Designing a minibinder against the ferric uptake regulation protein

The target is the ferric uptake regulation protein, a bacterial regulator of iron uptake genes. Its site is largely helical, with a loop and a strand contributing, and mixes hydrophobic and charged side chains. All structures and changes in binding described here are computed, and none has been confirmed by measurement.

Target sequence: MKAKLLQFQQYLHRAGLKATRQRELIARAFFATTTHVSAEGLYRQVGGRNPRIGLVTVYRTLKLLKNAGLAHERQFGDGRGLFEHASSERHHDHIICTECGKITEFASCEIEALQEQIVRRLGFSIQYHKLELYGLCRDCGANVSRGPGKVSAIVAG

Starting binder, 65 residues: SEEDEPLDEEFLQAMEAALSQVPGVDPKAIIQEFKDEEPGQAEAAEILEKIIRIFRREARRRARQ

The predicted pose of the binder on its target:
Amino acid sequence: MKAKLLQFQQYLHRAGLKATRQRELIARAFFATTTHVSAEGLYRQVGGRNPRIGLVTVYRTLKLLKNAGLAHERQFGDGRGLFEHASSERHHDHIICTECGKITEFASCEIEALQEQIVRRLGFSIQYHKLELYGLCRDCGANVSRGPGKVSAIVAG
Amino acid sequence: SEEDEPLDEEFLQAMEAALSQVPGVDPKAIIQEFKDEEPGQAEAAEILEKIIRIFRREARRRARQ
Repeated sequence: MKAKLLQFQQYLHRAGLKATRQRELIARAFFATTTHVSAEGLYRQVGGRNPRIGLVTVYRTLKLLKNAGLAHERQFGDGRGLFEHASSERHHDHIICTECGKITEFASCEIEALQEQIVRRLGFSIQYHKLELYGLCRDCGANVSRGPGKVSAIVAG
Repeated sequence: SEEDEPLDEEFLQAMEAALSQVPGVDPKAIIQEFKDEEPGQAEAAEILEKIIRIFRREARRRARQ
């Protein structure tokens, strides 16, 4: 927590930007979250104690956290723009429940190996990728049984 | 190499007009936040689109009740 706030404050200083109280409060709330958060969700979290903090200020602060390398912004195919901590030590991808919106993180060495094989055959090298899977979570699809998928789920938290 | 253009009165007026078409929004309060934050025009347009989408989605959910 304090190390991330110091990193953000140092970024703001290098960028010639003020480390305002509003930016600090938004950053503290963001670093306290353990899941993906929308700008609207974070706005509602901070607005209870700080009604003068507006949605523009929240979006701007989240963009600054992204530019500081402390957050990743993800645009999901269901139309949600969500932010997550950049402190994950492992790359991960996302699976989204189309019914309840639950997001589960996963990583699969097998999928990544196939991605490398395909792009090399096409004359490319991967620098980064984005993979989103849309389906039903256990609670929403409990009676559906399909062929096995070998995917490791990594729960952020 | 080209930097984002600063906000000017014409751009702010266009943003306020767009916000005036959105239910549940106080356009002047949001424009004041843009003035305080001073993003460039491209960033401001991006933020504005997201704000408008949020409030229009909320308005549509209320209309279904």

The binder meets the target through its second and third helices. Its Phe34, Ile47, Ile51 and Ile54 cover a patch formed by the target's Leu55, Val56 and Tyr59, with charged residues around them. Each candidate carries substitutions in the binder and is compared with the parent, the best design so far. The parent stays unless a candidate improves on it.

Should we expect Arg57Tyr to leave binding intact, or change it? Change it, for the worse, the prediction says. Arg57, in the third helix, only grazes the target's Glu40, and tyrosine finds no lasting partner. Losing a positive charge near that acid may matter more than so light a contact suggests.

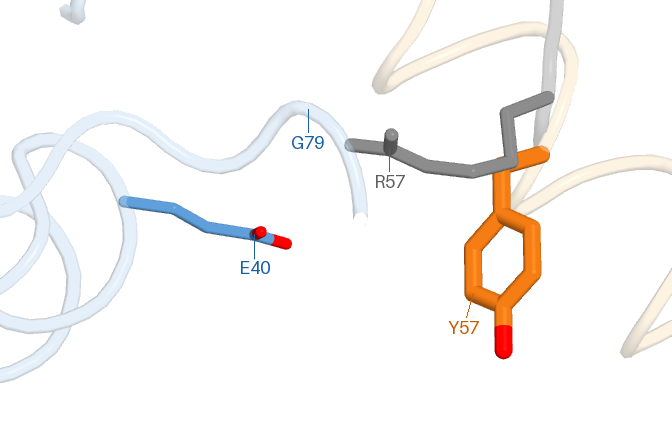
Arg57Tyr near the target's Glu40 and Gly79, with the old side chain gray, the new one orange and target residues blue. Only one of the repeated predictions is pictured each time, with dashes for its possible hydrogen bonds; only those that persist from model to model count as bonds in the text.

Does predicted binding get worse or better with Glu33Gln/Lys50Arg? Worse, most likely. In the second helix, Glu33 hydrogen-bonds to the target's Thr57 and the backbone of Val56 and Thr57, whereas glutamine bonds to the backbone of Leu55 and Val56. Arg50, in the third helix, keeps lysine's contact with the target's Tyr59 and salt bridge to Glu73. Neither substitution can be singled out.

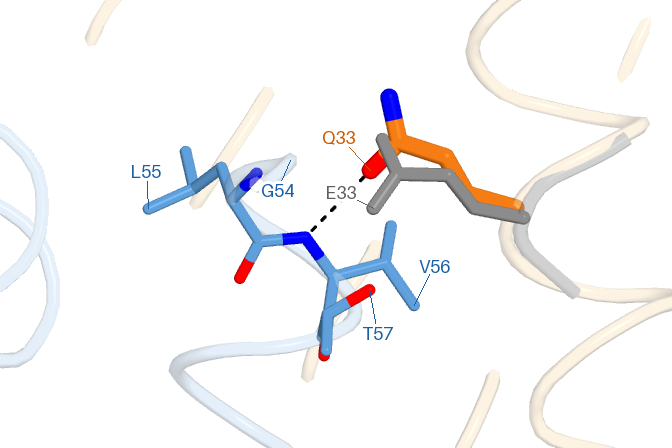
Glu33Gln beside the target's Gly54, Leu55, Val56 and Thr57.

Is Ala29Lys worse at binding than the parent? No, it is predicted to be about equivalent. Neither alanine nor lysine at this second-helix position keeps contact with the target, which probably explains the tolerance.

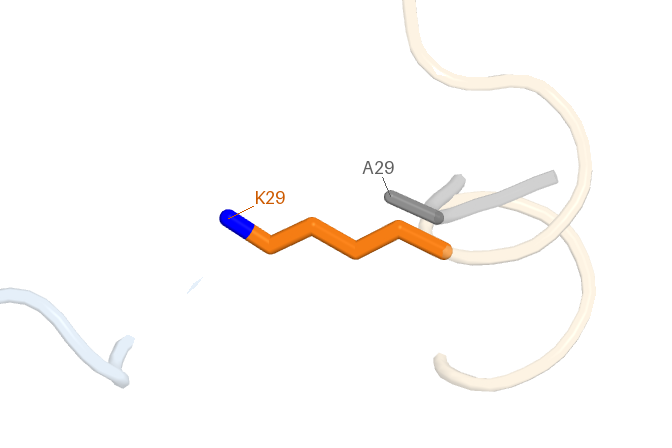
Ala29Lys, with no target residue near enough to be drawn.

Is Ala29Lys/Glu33Gln/Ile54Gln better, worse or the same? About the same, as modelled. Lys29 stays clear and Gln33 shifts its hydrogen bonds as before. In the third helix, Gln54 keeps isoleucine's contact with the target's Glu40 but loses Tyr59. The binder's Glu37 gains a salt bridge to the target's Arg60, perhaps compensating.

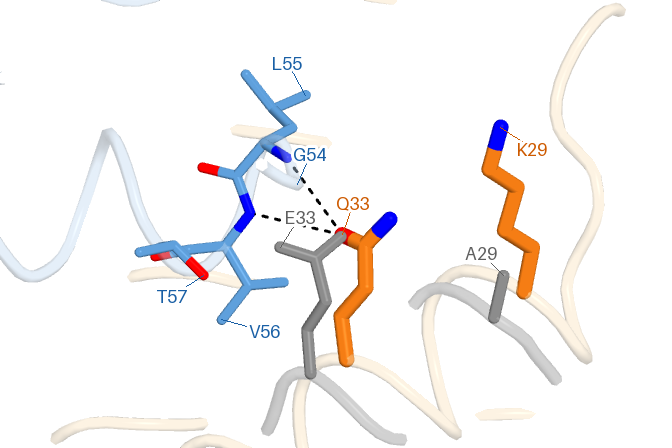
Glu33Gln and Ala29Lys, shown with the target's Gly54, Leu55, Val56 and Thr57.

Should we expect Phe34His/Glu43Asp/Ile51Leu to preserve binding, or change it? Change it, much for the worse: the prediction no longer places the binder reliably. In the parent, Phe34 rests against the target's Val56, Ile51 against Leu55, Val56 and Tyr59, and Glu43 pairs with Arg60. A more polar ring, a shorter acid or a differently branched side chain could each spoil the fit.

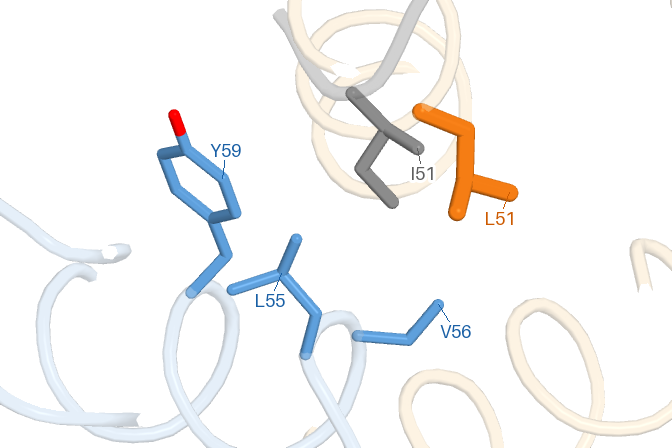
Ile51Leu, laid onto the parent's pose, with the target's Leu55, Val56 and Tyr59.

Does Glu46Phe/Arg57Glu make binding worse or better? Worse, the modelling suggests. Glu46, in the third helix, forms a salt bridge with the target's Lys63, which phenylalanine merely brushes. Glu57 loses arginine's light contact with the target's Glu40. Both remove a charge that complements the target, so either may contribute.

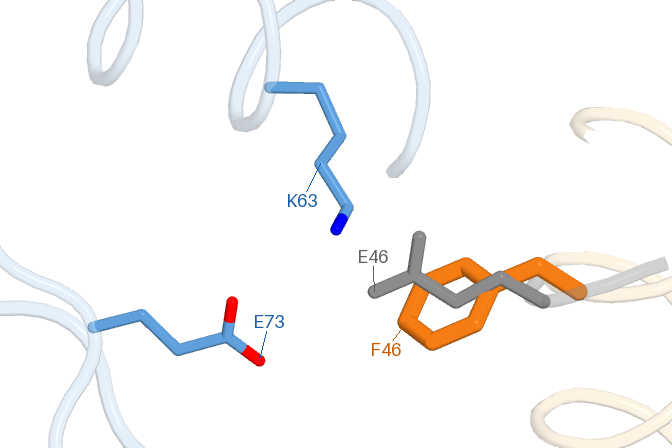
Glu46Phe near the target's Lys63 and Glu73.

Is Glu37Val/Lys50Gln a worse binder than the parent? Yes, it is predicted to be far worse. Valine, in the second helix, lies against the target's Val56 and Arg60 but cannot replace Glu37's salt bridge to Arg23. Gln50 still meets the target's Tyr59 but loses the bridge to Glu73. Nonpolar contact seems a poor replacement for these charge pairs.

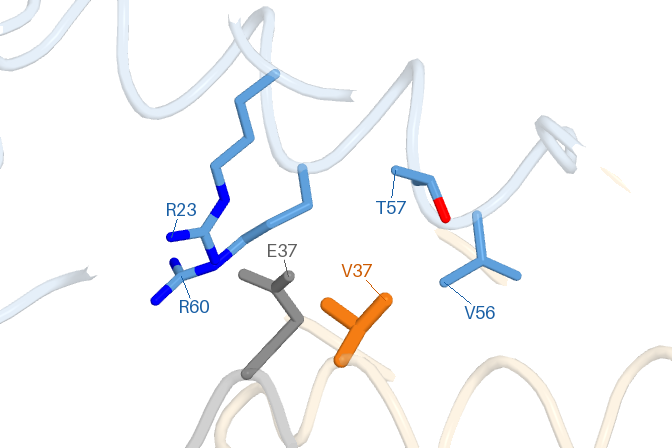
Glu37Val among the target's Arg23, Val56, Thr57 and Arg60.

Is Glu37Tyr better, worse or the same for binding? Far worse in the prediction, with no dependable bound arrangement. This single substitution isolates position 37. Glutamate pairs with the target's Arg23 and lies beside Arg60, so an uncharged side chain plausibly forfeits an important attraction, and the ring's bulk may add to the cost.

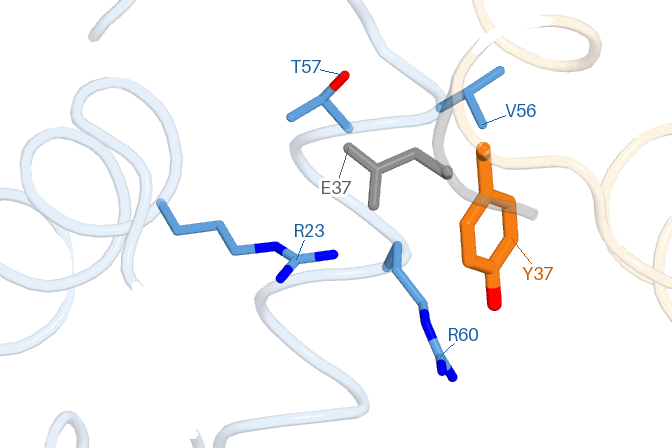
Glu37Tyr with the target's Arg23, Val56, Thr57 and Arg60.

Should we expect Glu37His/Ile47Phe/Lys50Leu to leave binding as it is, or change it? Change it, greatly for the worse, with the modelled placement uncertain. The acid facing the target's Arg23 and the base facing Glu73 both go, while a larger ring replaces Ile47 against Val56 and Tyr59. Losing Glu37 might suffice, so little is learned about the other two.

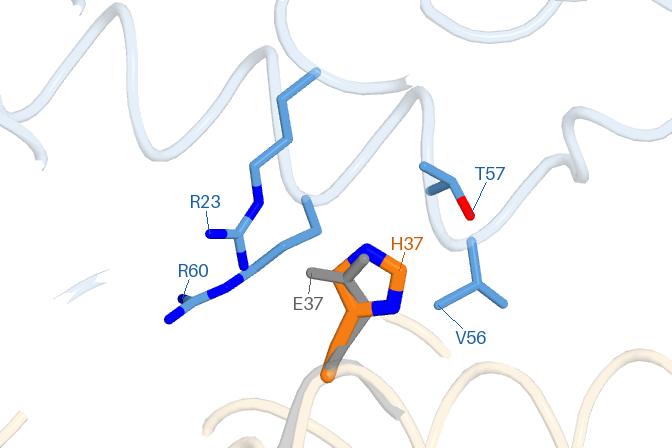
Glu37His with the target's Arg23, Val56, Thr57 and Arg60.

Does predicted binding get worse or better with Glu33Trp/Pro39Trp? Much worse, most likely, and no trustworthy complex emerges. Glu33 sits against the target's Gly54 and Val56, while Pro39, in the loop between the binding helices, skims Arg60. Tryptophan may be too large at either place.

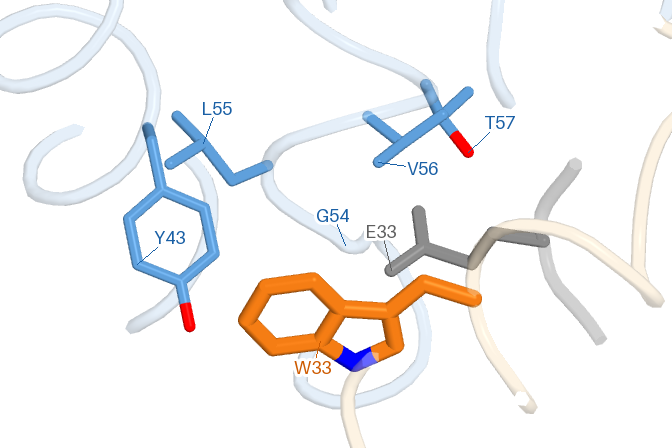
Glu33Trp with the target's Tyr43, Gly54, Leu55, Val56 and Thr57.

Is Pro39Met/Ile54His worse at binding than the parent? No, it is predicted to be better, and becomes the new parent. Met39 settles against the target's Arg60, which proline hardly reached. His54 keeps the target's Glu40 and trades Tyr59 for Leu55, and the binder's Glu43 now also meets the target's Lys63. Methionine's flexible reach or histidine's polar ring could help, but their shares are unknown.

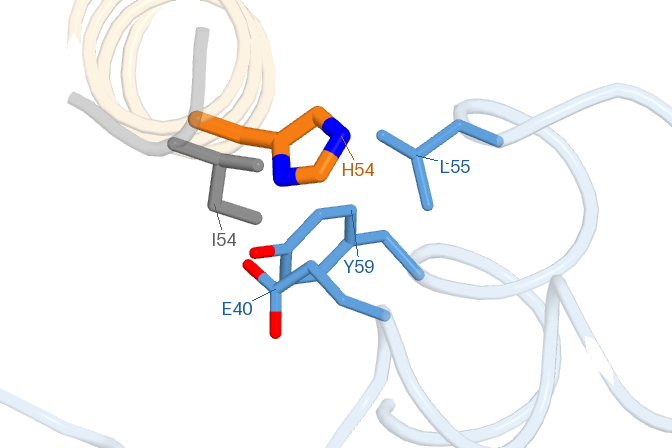
Ile54His beside the target's Glu40, Leu55 and Tyr59.

Is Glu37Tyr/Glu38Gln/Glu43Tyr better, worse or the same? Far worse, according to a prediction that cannot settle on a binding position. Glu37 loses its pairing with the target's Arg23 and Glu43 its pairing with Arg60, while the loop's Glu38 had only faint contact with Lys18 and Arg60. Stripping acids from this basic surface is a likely cause, though Glu37Tyr alone was already very damaging.

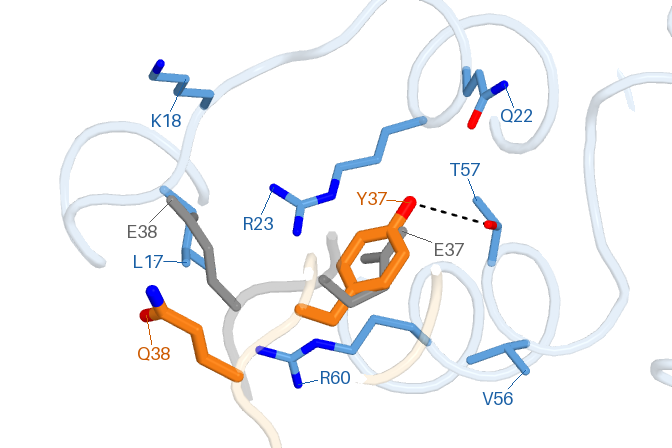
Glu37Tyr and Glu38Gln near target residues including Lys18, Arg23, Thr57 and Arg60.

Should we expect Glu33Gln alone to leave binding intact, or change it? Leave it about intact, as computed. Glutamine gives up the bonds to the target's Thr57 but holds the backbone of Leu55 and Val56. The charge appears dispensable here, which hints that Lys50Arg was the costly part of the earlier pair, although the parent differed.

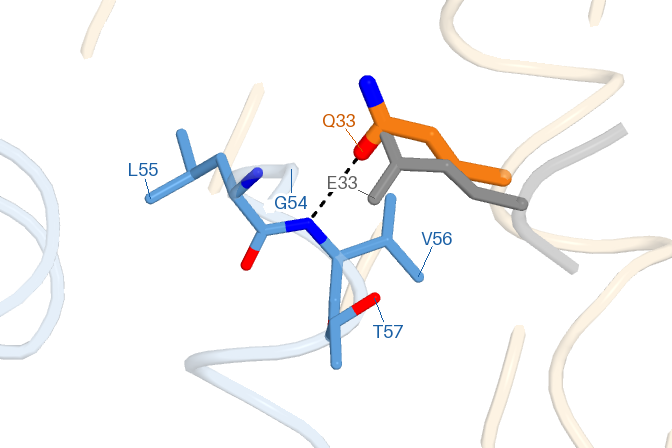
Glu33Gln against the target's Gly54, Leu55, Val56 and Thr57.

Does binding get worse or better with Glu33Gly/Arg53Ile/His54Met? Most likely neither, the prediction says. Gly33 loses glutamate's hydrogen bonds, and Ile53, in the third helix, drops arginine's bond to the backbone of the target's Gly79. Met54 keeps histidine's contacts with the target's Glu40 and Leu55. Either the lost bonds count for little, or gains such as the binder's Ile30 meeting the target's Leu55 offset them.

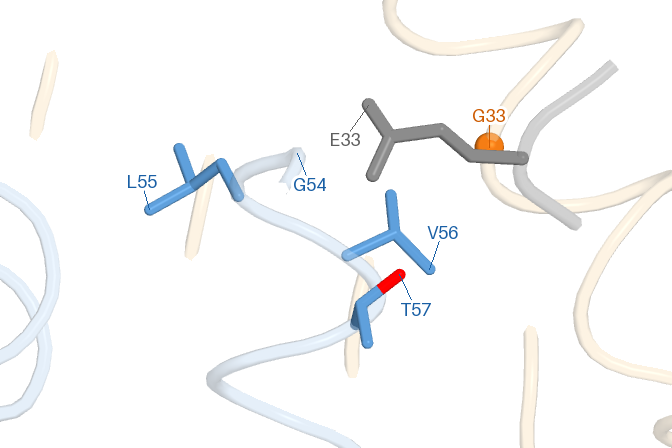
Glu33Gly beside the target's Gly54, Leu55, Val56 and Thr57.

Is Glu33Ala/Glu43Leu/Lys50Glu worse than the parent? Yes, its expected binding is worse. Ala33 touches only the target's Val56. Leu43 still lies against the target's Arg60 and Lys63 but has no salt bridge. Glu50 gains a hydrogen bond to the target's Gln75, yet puts a negative charge beside Glu73. Since a candidate with glycine at 33 held up, the changes at 43 and 50 are the likelier causes.

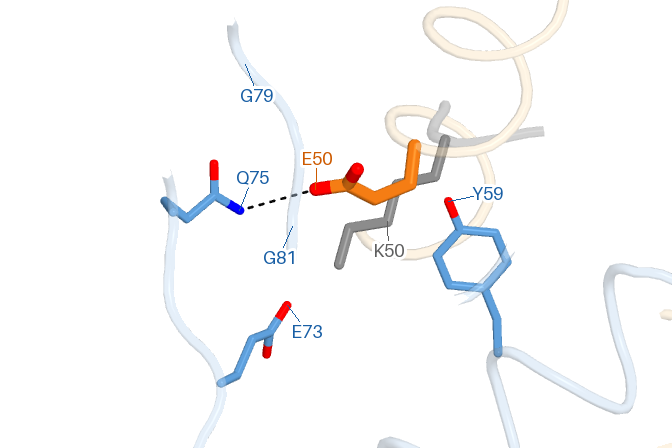
Lys50Glu near the target's Tyr59, Glu73, Gln75, Gly79 and Gly81.

Is Phe34Tyr/His54Thr better, worse or the same? Worse, as predicted. Tyr34 keeps phenylalanine's contact with the target's Val56. Thr54 stays against the target's Glu40 and hydrogen-bonds to Tyr59, but no longer reaches Leu55. Threonine may fill the space too poorly, or tyrosine's hydroxyl may be unwelcome on a hydrophobic patch.

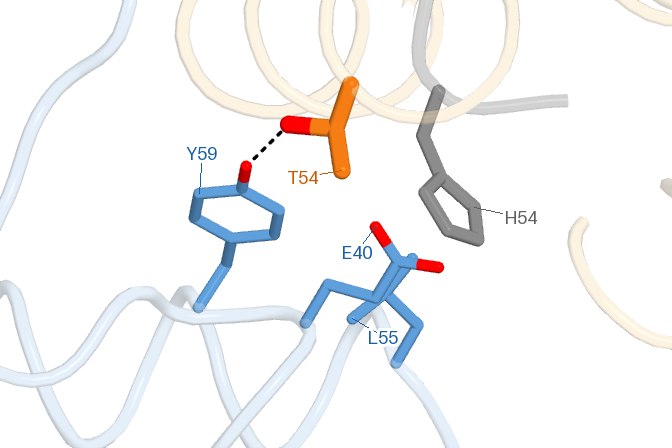
His54Thr with the target's Glu40, Leu55 and Tyr59.

Should we expect Glu38Gly/Arg53Ala to preserve binding, or change it? Preserve it, more or less, in the model. Gly38 still skims the target's Arg60, Ala53 loses the bond to the target's Gly79, and the binder's Arg57 forms a salt bridge with the target's Glu40. Neither removed side chain seems essential.

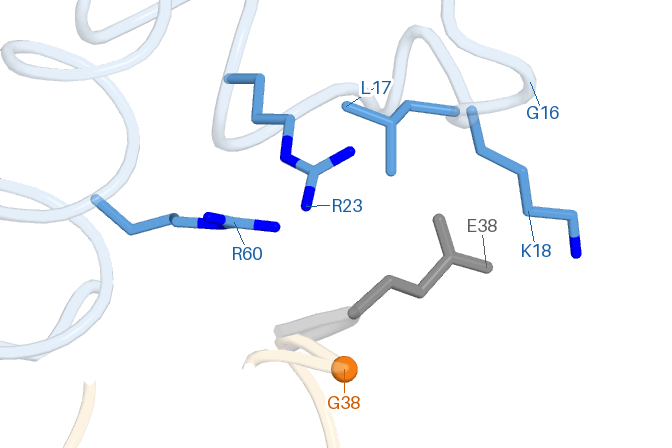
Glu38Gly near the target's Gly16, Leu17, Lys18, Arg23 and Arg60.

Does predicted binding get worse or better with Glu2Pro/Glu38Gly/Glu49Pro? Better, most likely, and this candidate becomes the parent. None of the new residues holds onto the target: Pro2 is in the opening loop, Gly38 between the helices and Pro49 within the third helix, where proline is usually disruptive. The binder's His54 gains the target's Tyr43, while Glu33 loses its bonds to the target's Thr57. The contacts do not explain the improvement.

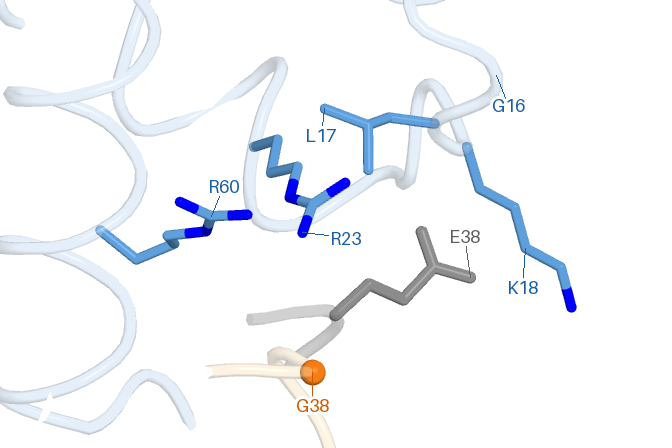
Glu38Gly with the target's Gly16, Leu17, Lys18, Arg23 and Arg60.

Is Phe55Leu worse at binding than the parent? No, it is predicted to be better, and is carried forward. The binder's Phe55, in the third helix, only brushes the target's Tyr43 and Leu55, whereas leucine nestles against the target's Leu55. The binder's Glu37 also gains a salt bridge and a backbone hydrogen bond with the target's Arg60. The smaller side chain may let the binder seat more snugly.

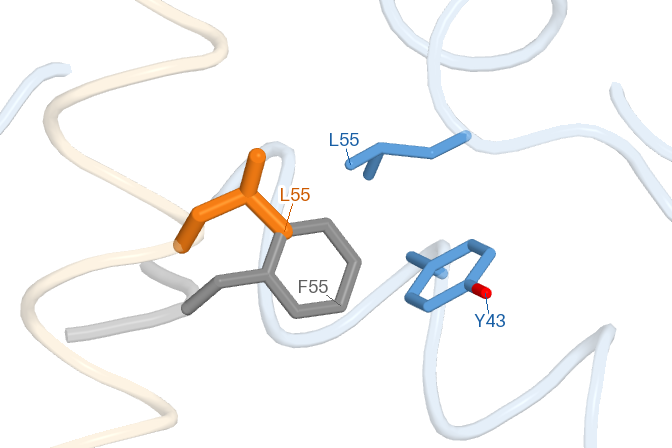
The binder's Phe55Leu beside the target's Tyr43 and Leu55.

The best design overall carries Glu2Pro/Glu38Gly/Pro39Met/Glu49Pro/Ile54His/Phe55Leu. It is predicted to bind far better than the starting design, with a confidently modelled interface.

Final binder: SPEDEPLDEEFLQAMEAALSQVPGVDPKAIIQEFKDEGMGQAEAAEILPKIIRHLRREARRRARQ

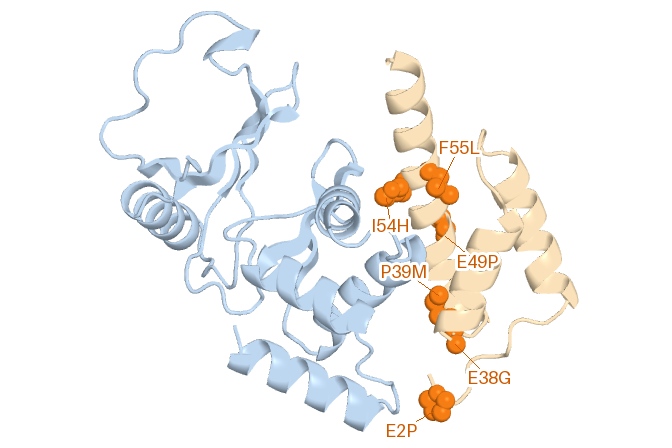
The final complex, with the target pale blue, the binder pale orange and side chains that differ from the start as orange spheres.

For this target, the predictions favor a hydrophobic center surrounded by matching charges. The binder's Phe34, Ile51 and Leu55 cover the target's Leu55, Val56 and Tyr59, and leucine is preferred to phenylalanine at binder position 55. His54 spans the target's Glu40, Tyr43, Leu55 and Tyr59, although methionine also appears acceptable there. Met39 and Ile47 lie against the target's Arg60.

Among the charges, the clearest predicted preference is for glutamate at 37, facing the target's Arg23 and Arg60, since every candidate replacing it fares far worse. The predictions also favor keeping Glu43 and Glu46 opposite the target's Arg60 and Lys63, and Lys50 opposite Glu73, though these are changed only in combinations. Arg57, opposite the target's Glu40, is worth keeping too. Binder positions 29, 38 and 53 look tolerant, and 33 accepts glutamine. What the predictions disfavor is removing or reversing the paired charges and, less certainly, crowding bulky rings into positions 33 and 39.